The target is the probable chemoreceptor glutamine deamidase CheD from Caldinitratiruptor microaerophilus.

Target sequence: MASGLRTVEVRMGQFRASRDAEVALETSSLGSCVAVALYDPEARVAGLCHILLDRESRFPGGVPERCADFAIPAALAEMVTLGASPERVVAHLAGGGNMFRGVTDPVYDVGSWNVAAAKEVLEALGIPVVTEDVGGSSPRRLRIEVATGHTSVHFPAGRGGA

Starting minibinder: MKDIDDIIDDLFEFIFFIIEAIMEVIKKIYLRIEEELKREPNESDERKRRRLERIMALLMRIFNILVDIYEEIEDEAEEFKRRRRRQ

Here is the predicted structure of the unmutated complex.
Amino acid sequence: MASGLRTVEVRMGQFRASRDAEVALETSSLGSCVAVALYDPEARVAGLCHILLDRESRFPGGVPERCADFAIPAALAEMVTLGASPERVVAHLAGGGNMFRGVTDPVYDVGSWNVAAAKEVLEALGIPVVTEDVGGSSPRRLRIEVATGHTSVHFPAGRGGA
Amino acid sequence: MKDIDDIIDDLFEFIFFIIEAIMEVIKKIYLRIEEELKREPNESDERKRRRLERIMALLMRIFNILVDIYEEIEDEAEEFKRRRRRQ
């Protein structure tokens, strides 16, 4: 049978949590944005963040869900309301690419900067990062299955190939 | 040759790419200015500091507007795909 899983898309600047065993959470396309998937394997609760920026405080009056330091703790908190325990949660990272391939100046590598920001927040929360698919220049999507915690990184299907 | 519906899908993807590229440039400029302000935590030209801070605020205002527009275009692209599937 084709996957019985229902895909819930996590768009740019959003986060979701779920305990629905028939759901997979999946980001939209990640360029320099970072996806953080959170999982409690005992409670079988997943969270997924699609992060644009490092810190909420840089952007007063902005949308805090777009920032790592708000989105990651908020997703964890929602997972806890669904039955997760913070001490069991692990993280998977994807994205953080560089759309301007060939530029080697570290100051201009926003993708690496976003990855570092996500890792800093995760470390402060005590959440270990168990997989990473970060860097490079190809856009990708991060998917996590709620029932199993199985994560996968895949690239969008060809864009109107000739 | 692609049909018109395939061309429209390609246009949506191209628009997404352009907006994402603009957002990336804005983030890079913002980080560059922020680094400049940290390197000169200063005592020196307060008018320059205030000007740079206003530019940073403007950049982030523009960035958030671009994300809002991107989300609107995502909704339109999804509606177009739904219409194609009904055909």

All structures and binding effects described here are computed predictions, and none has been measured.

## Step 1: K28M

With K28M in the binder's first helix, the modelled interface improves. The lysine lies against target Y108 and V110 and hydrogen bonds to the Y108 backbone. Methionine gives up that bond and sits against F100 and Y108, while binder R32 also loses its hydrogen bond to Y108. A flexible, nonpolar side chain probably suits these aromatic rings well enough to outweigh both losses. This design becomes the template, the best so far, on which further mutations are made and judged.

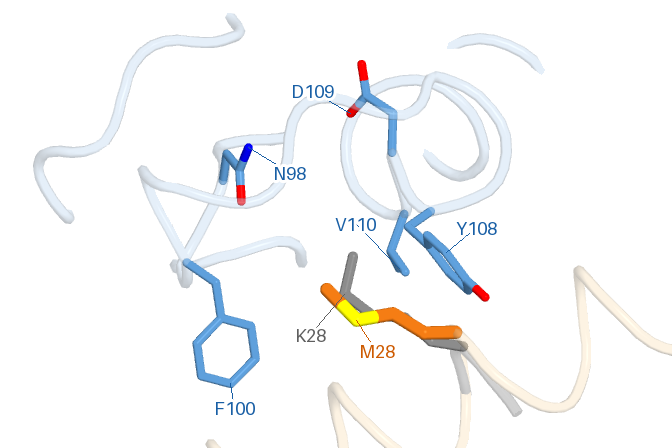
K28M near target F100, Y108 and V110, with the old side chain in gray, the new one in orange and target residues in blue. In every panel, a dashed line is a polar contact in that particular model; the text goes by what most predictions agree on, which may be fewer bonds.

## Step 2: F16L, M23L, E74D

Combining F16L and M23L in helix 1 with E74D in helix 2 leaves predicted affinity about the same. L23 takes over the methionine's contact with target M12, but L16 lets go of R159, and D74 leaves R11 to sit near the like-charged E9. New contacts from binder M60 and N64 to the target's G61–G62 loop may compensate. The template stays.

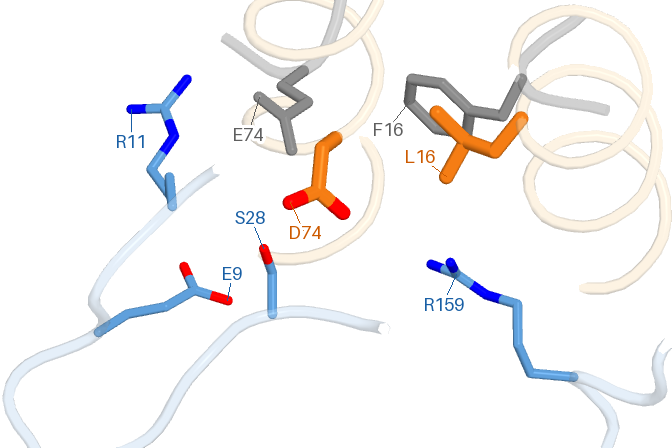
E74D and F16L with target E9, R11, S28 and R159.

## Step 3: E24S

E24S, in helix 1, is expected to hurt. The glutamate hydrogen bonds to target S32 while resting against M99, F100 and V110. Serine keeps the bond but is too short to reach that hydrophobic cluster, which suggests that the bond alone is not enough. E24 is retained.

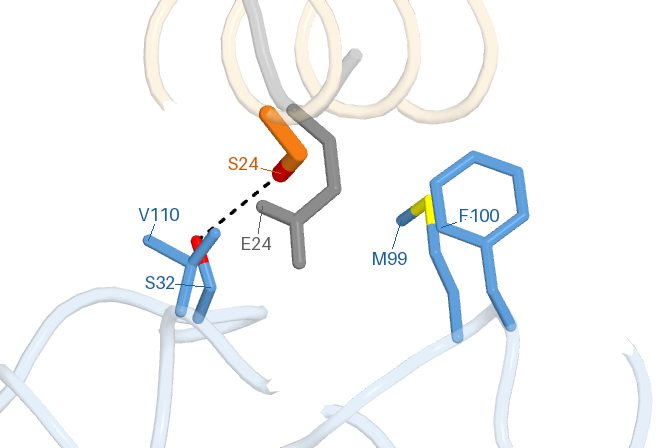
E24S with target S32, M99, F100 and V110.

## Step 4: D75E

Lengthening an acid in helix 2 with D75E makes no real difference to the prediction. Both residues form a salt bridge with target R11, whose flexible side chain can presumably meet either. The template keeps D75.

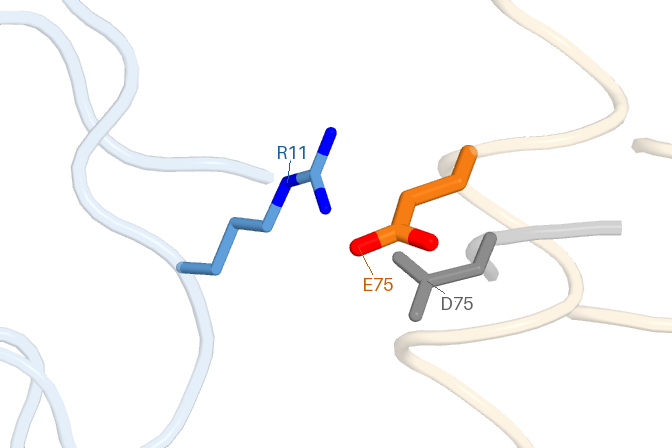
D75E beside target R11.

## Step 5: K27F, E71L, E74A

K27F in helix 1, together with E71L and E74A in helix 2, brings a large predicted loss. K27 donates hydrogen bonds to target S32 and the L52 backbone. Phenylalanine touches L53, R58 and V110 but cannot supply those bonds, and binder E24 loses its own bond to S32. L71 trades a salt bridge with target R66 for contact with R11, which A74 still touches. The broken network around S32 is a plausible cause, though no single mutation can be blamed. All three are dropped.

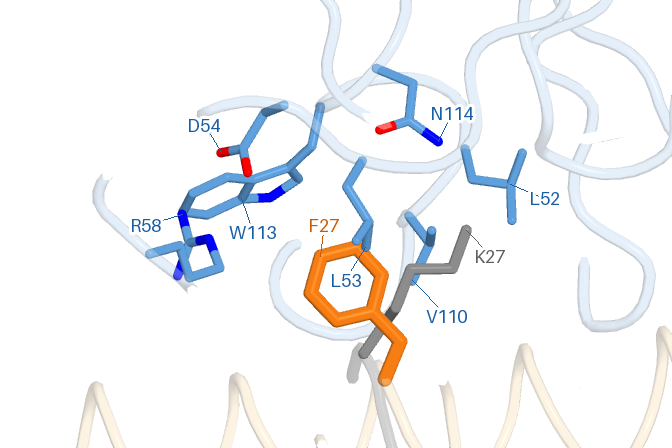
K27F among target L52, L53, R58, V110 and W113.

## Step 6: E24K

Predicted affinity is lower after the charge reversal E24K. The lysine hydrogen bonds to target S32 and the backbones of S32 and L52, but no longer lies against M99 or F100. The binder shifts, separating its E20, M23 and V25 from target M99, M12 and F100, respectively. New polar contacts, including a salt bridge from binder E13 to target R141, apparently cannot replace this packing. The template is unchanged.

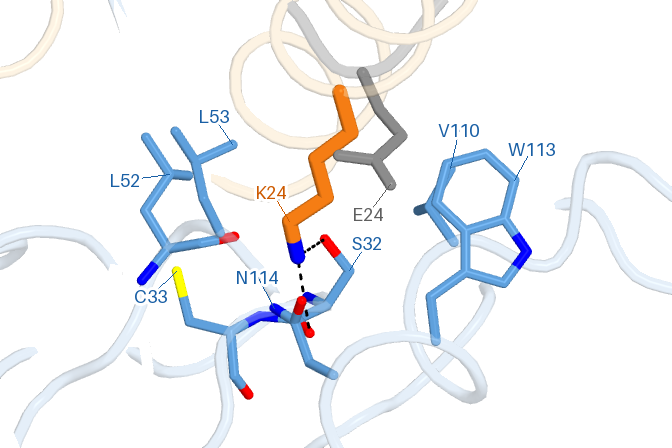
E24K near target S32, L52 and V110, with the old binder laid onto the new pose.

## Step 7: R32W

The helix 1 mutation R32W is predicted to be roughly neutral. Arginine touches target V107 and Y108, whereas tryptophan touches only Y108. Binder M28 meanwhile loses Y108 and picks up T104, so the large ring seems to rearrange the packing without adding to it. R32 stays.

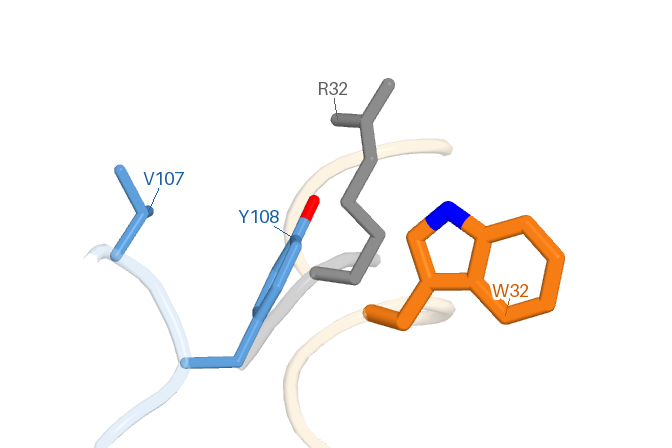
R32W with target V107 and Y108.

## Step 8: F17W, Y70W, E71M

With F17W in helix 1 and Y70W and E71M in helix 2, the modelled interface holds about level. The tryptophans keep their predecessors' partners, target M99 and M12, although the Y70 hydrogen bond to R159 goes. M71 exchanges the R66 salt bridge for packing against R11, M12 and Q14, plus a backbone hydrogen bond to R11. Gains and losses may cancel, and none of these mutations is kept.

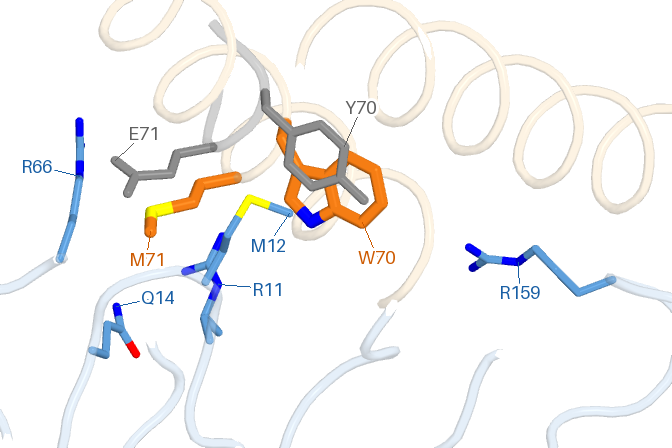
E71M and Y70W with target R11, M12, Q14, R66 and R159.

## Step 9: L31I

L31I, in helix 1, gives a predicted gain. Leucine lies against target V110 and W113, while isoleucine, branched closer to the backbone, meets R58 and F59. In helix 2, binder M60 and N64 engage the target's G61–G62 loop, and E78 forms a salt bridge with R11. Some packing on M99, F100 and V110 is lost. The benefit may come from a better fit along the R58–G62 stretch, although the same M60 and N64 contacts appear in step 2 without a net gain. I31 joins the template.

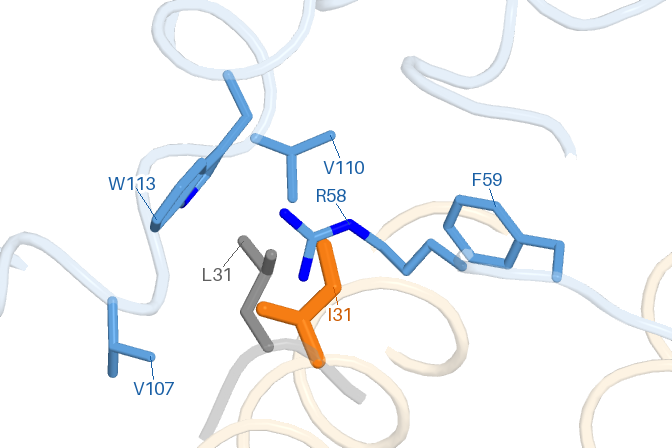
L31I with target R58, F59, V107, V110 and W113.

## Step 10: E20N, E71D, E78N

When E20N in helix 1 is combined with E71D and E78N in helix 2, the modelled interface deteriorates. N20 loses a salt bridge with target R159 and only grazes M12 and M99. N78 loses one with R11, but turns an unfavorable approach to E9 into a hydrogen bond. D71 adds a backbone hydrogen bond to R11 where glutamate made only glancing contact. The lost charge pairs could explain the result, as could binder M28 and E35 leaving target Y108 and V107. The set is discarded.

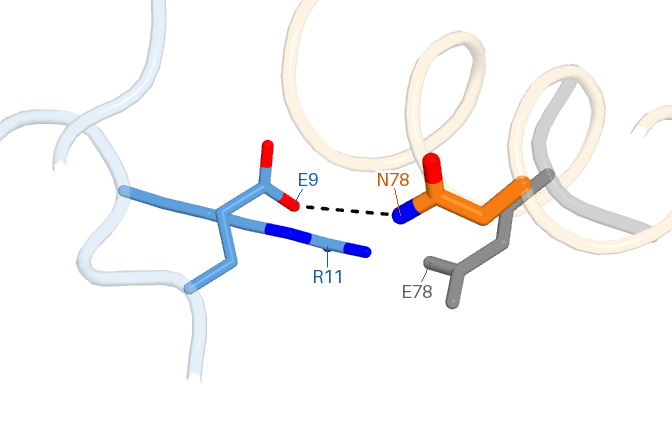
E78N with target E9 and R11.

## Step 11: E24Q

Even the conservative E24Q lowers predicted affinity. Glutamine has the length to pack against target F100 and V110, but it loses M99 and hydrogen bonds to N98 instead of S32. Together with the serine and lysine results, this suggests that position 24 needs to bond to S32 and cover M99 and F100 at once. The template keeps its glutamate.

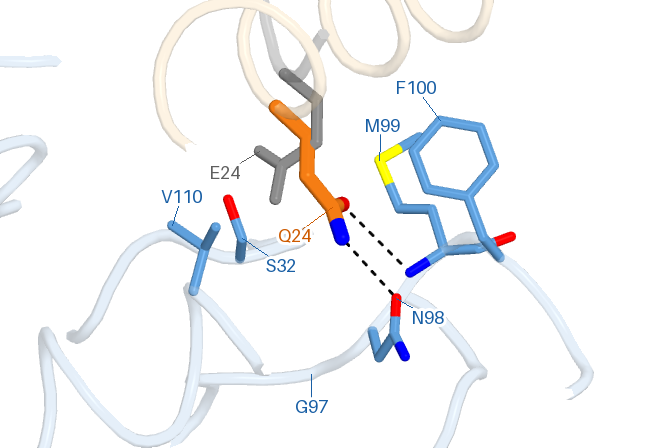
E24Q with target S32, N98, M99, F100 and V110.

## Step 12: I31N, D68Q, E78N

The combination of I31N in helix 1 with D68Q and E78N in helix 2 is expected to help. N31 gives up the isoleucine's contact with target F59, but hydrogen bonds to R58 and the V107 backbone while packing against V107 and W113. An amide can both accept and donate hydrogen bonds, so it may suit a spot between an arginine and exposed backbone.

Q68 loses the salt bridge with target R66 and finds no lasting partner. N78 loses the one with R11, but removes a negative charge near E9. N31 is an appealing explanation, yet it is never tested alone, and E78N also belongs to the predicted loss in step 10. All three enter the template.

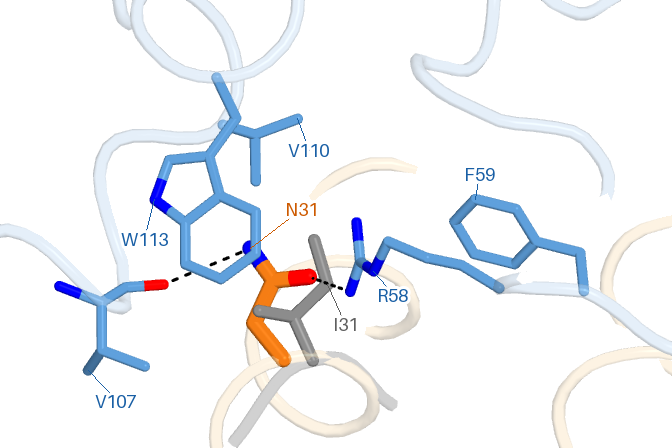
I31N with target R58, F59, V107, V110 and W113.

## Step 13: I29K

I29K, in helix 1, causes a large predicted loss. The isoleucine has no consistent contact with the target, and the lysine variant cannot be placed with confidence, so contacts offer no explanation. Possibly I29 supports the packing of the binder's own helices, where a charge would be disruptive. I29 is retained.

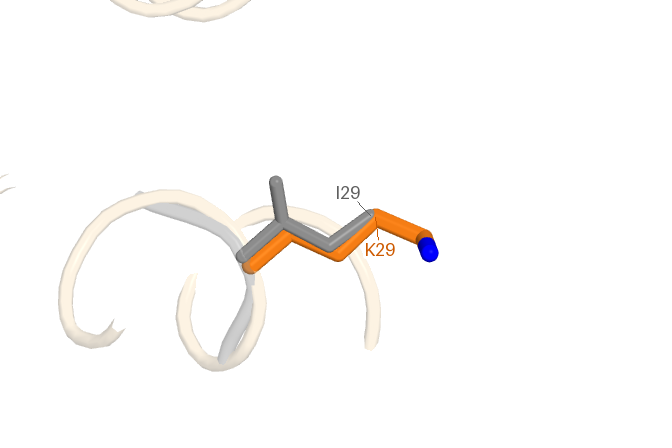
I29K, with no target residue close enough to be drawn.

## Step 14: E24D, E71A, D75E

Predicted affinity is much lower with E24D in helix 1 and E71A and D75E in helix 2. The shorter D24 keeps target S32 and V110 but misses M99 and F100. A71 loses the backbone hydrogen bond to target R11, and although E75 preserves its salt bridge to that arginine, binder E74 does not. D75E is neutral alone in step 4, so suspicion falls on the other two mutations. The template stands.

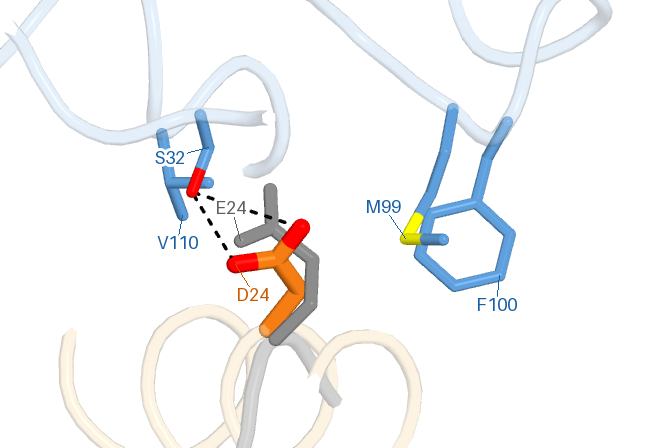
E24D with target S32, M99, F100 and V110.

## Step 15: A21M

For A21M in helix 1, the prediction is essentially unchanged. Alanine only brushes target M99 and F100, and methionine packs against both. These residues are already covered by binder F17, E24 and V25, which may be why the extra contact adds little. A21 stays.

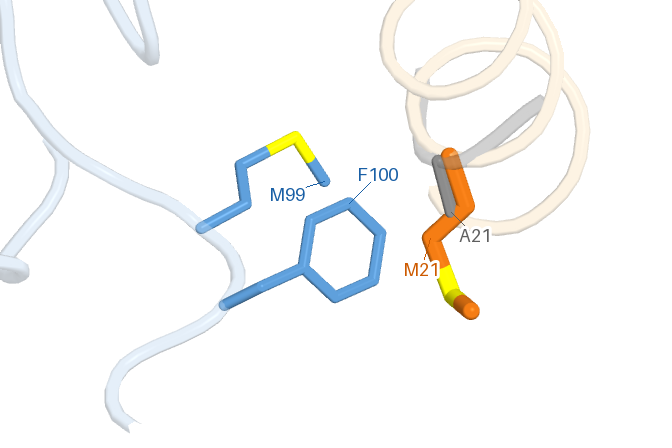
A21M with target M99 and F100.

## What the predictions favor

The best design is the template from step 12. It carries K28M, L31N, D68Q and E78N relative to the start, and its modelled interface is greatly improved and confidently predicted.

Final sequence: MKDIDDIIDDLFEFIFFIIEAIMEVIKMIYNRIEEELKREPNESDERKRRRLERIMALLMRIFNILVQIYEEIEDEANEFKRRRRRQ

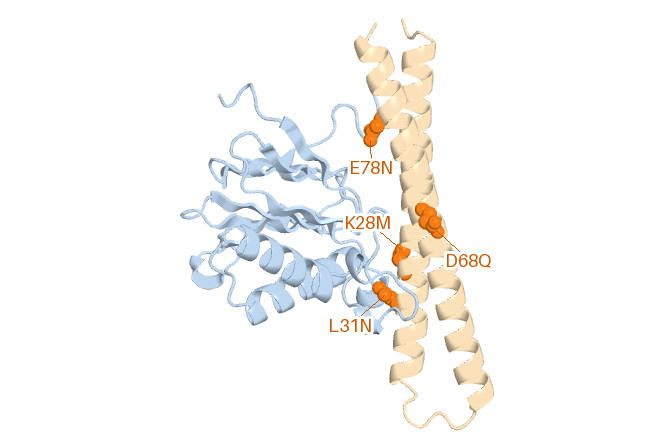
The final complex, with the target in pale blue, the binder in pale orange and side chains that differ from the start as orange spheres.

In helix 1, the predictions favor glutamate at 24, which bonds to target S32 while reaching M99 and F100, and methionine at 28, against F100 and Y108. Lysine at 27, bonded to target S32 and the L52 backbone, and asparagine at 31, between R58 and V107, also look well suited, though that evidence comes from combined mutations.

In helix 2, binder M60, F63 and Y70 provide hydrophobic cover for target F59, L52/L53 and M12, respectively. N64 hydrogen bonds to target G61 and R66, and the acids at 74 and 75 pair with R11, with either aspartate or glutamate serving at 75.

Extra bulk at binder positions 21 and 32 brings no predicted benefit. The changes to avoid are shortening E24 or altering its charge, putting lysine at 29, and probably replacing K27 with a residue that cannot donate hydrogen bonds.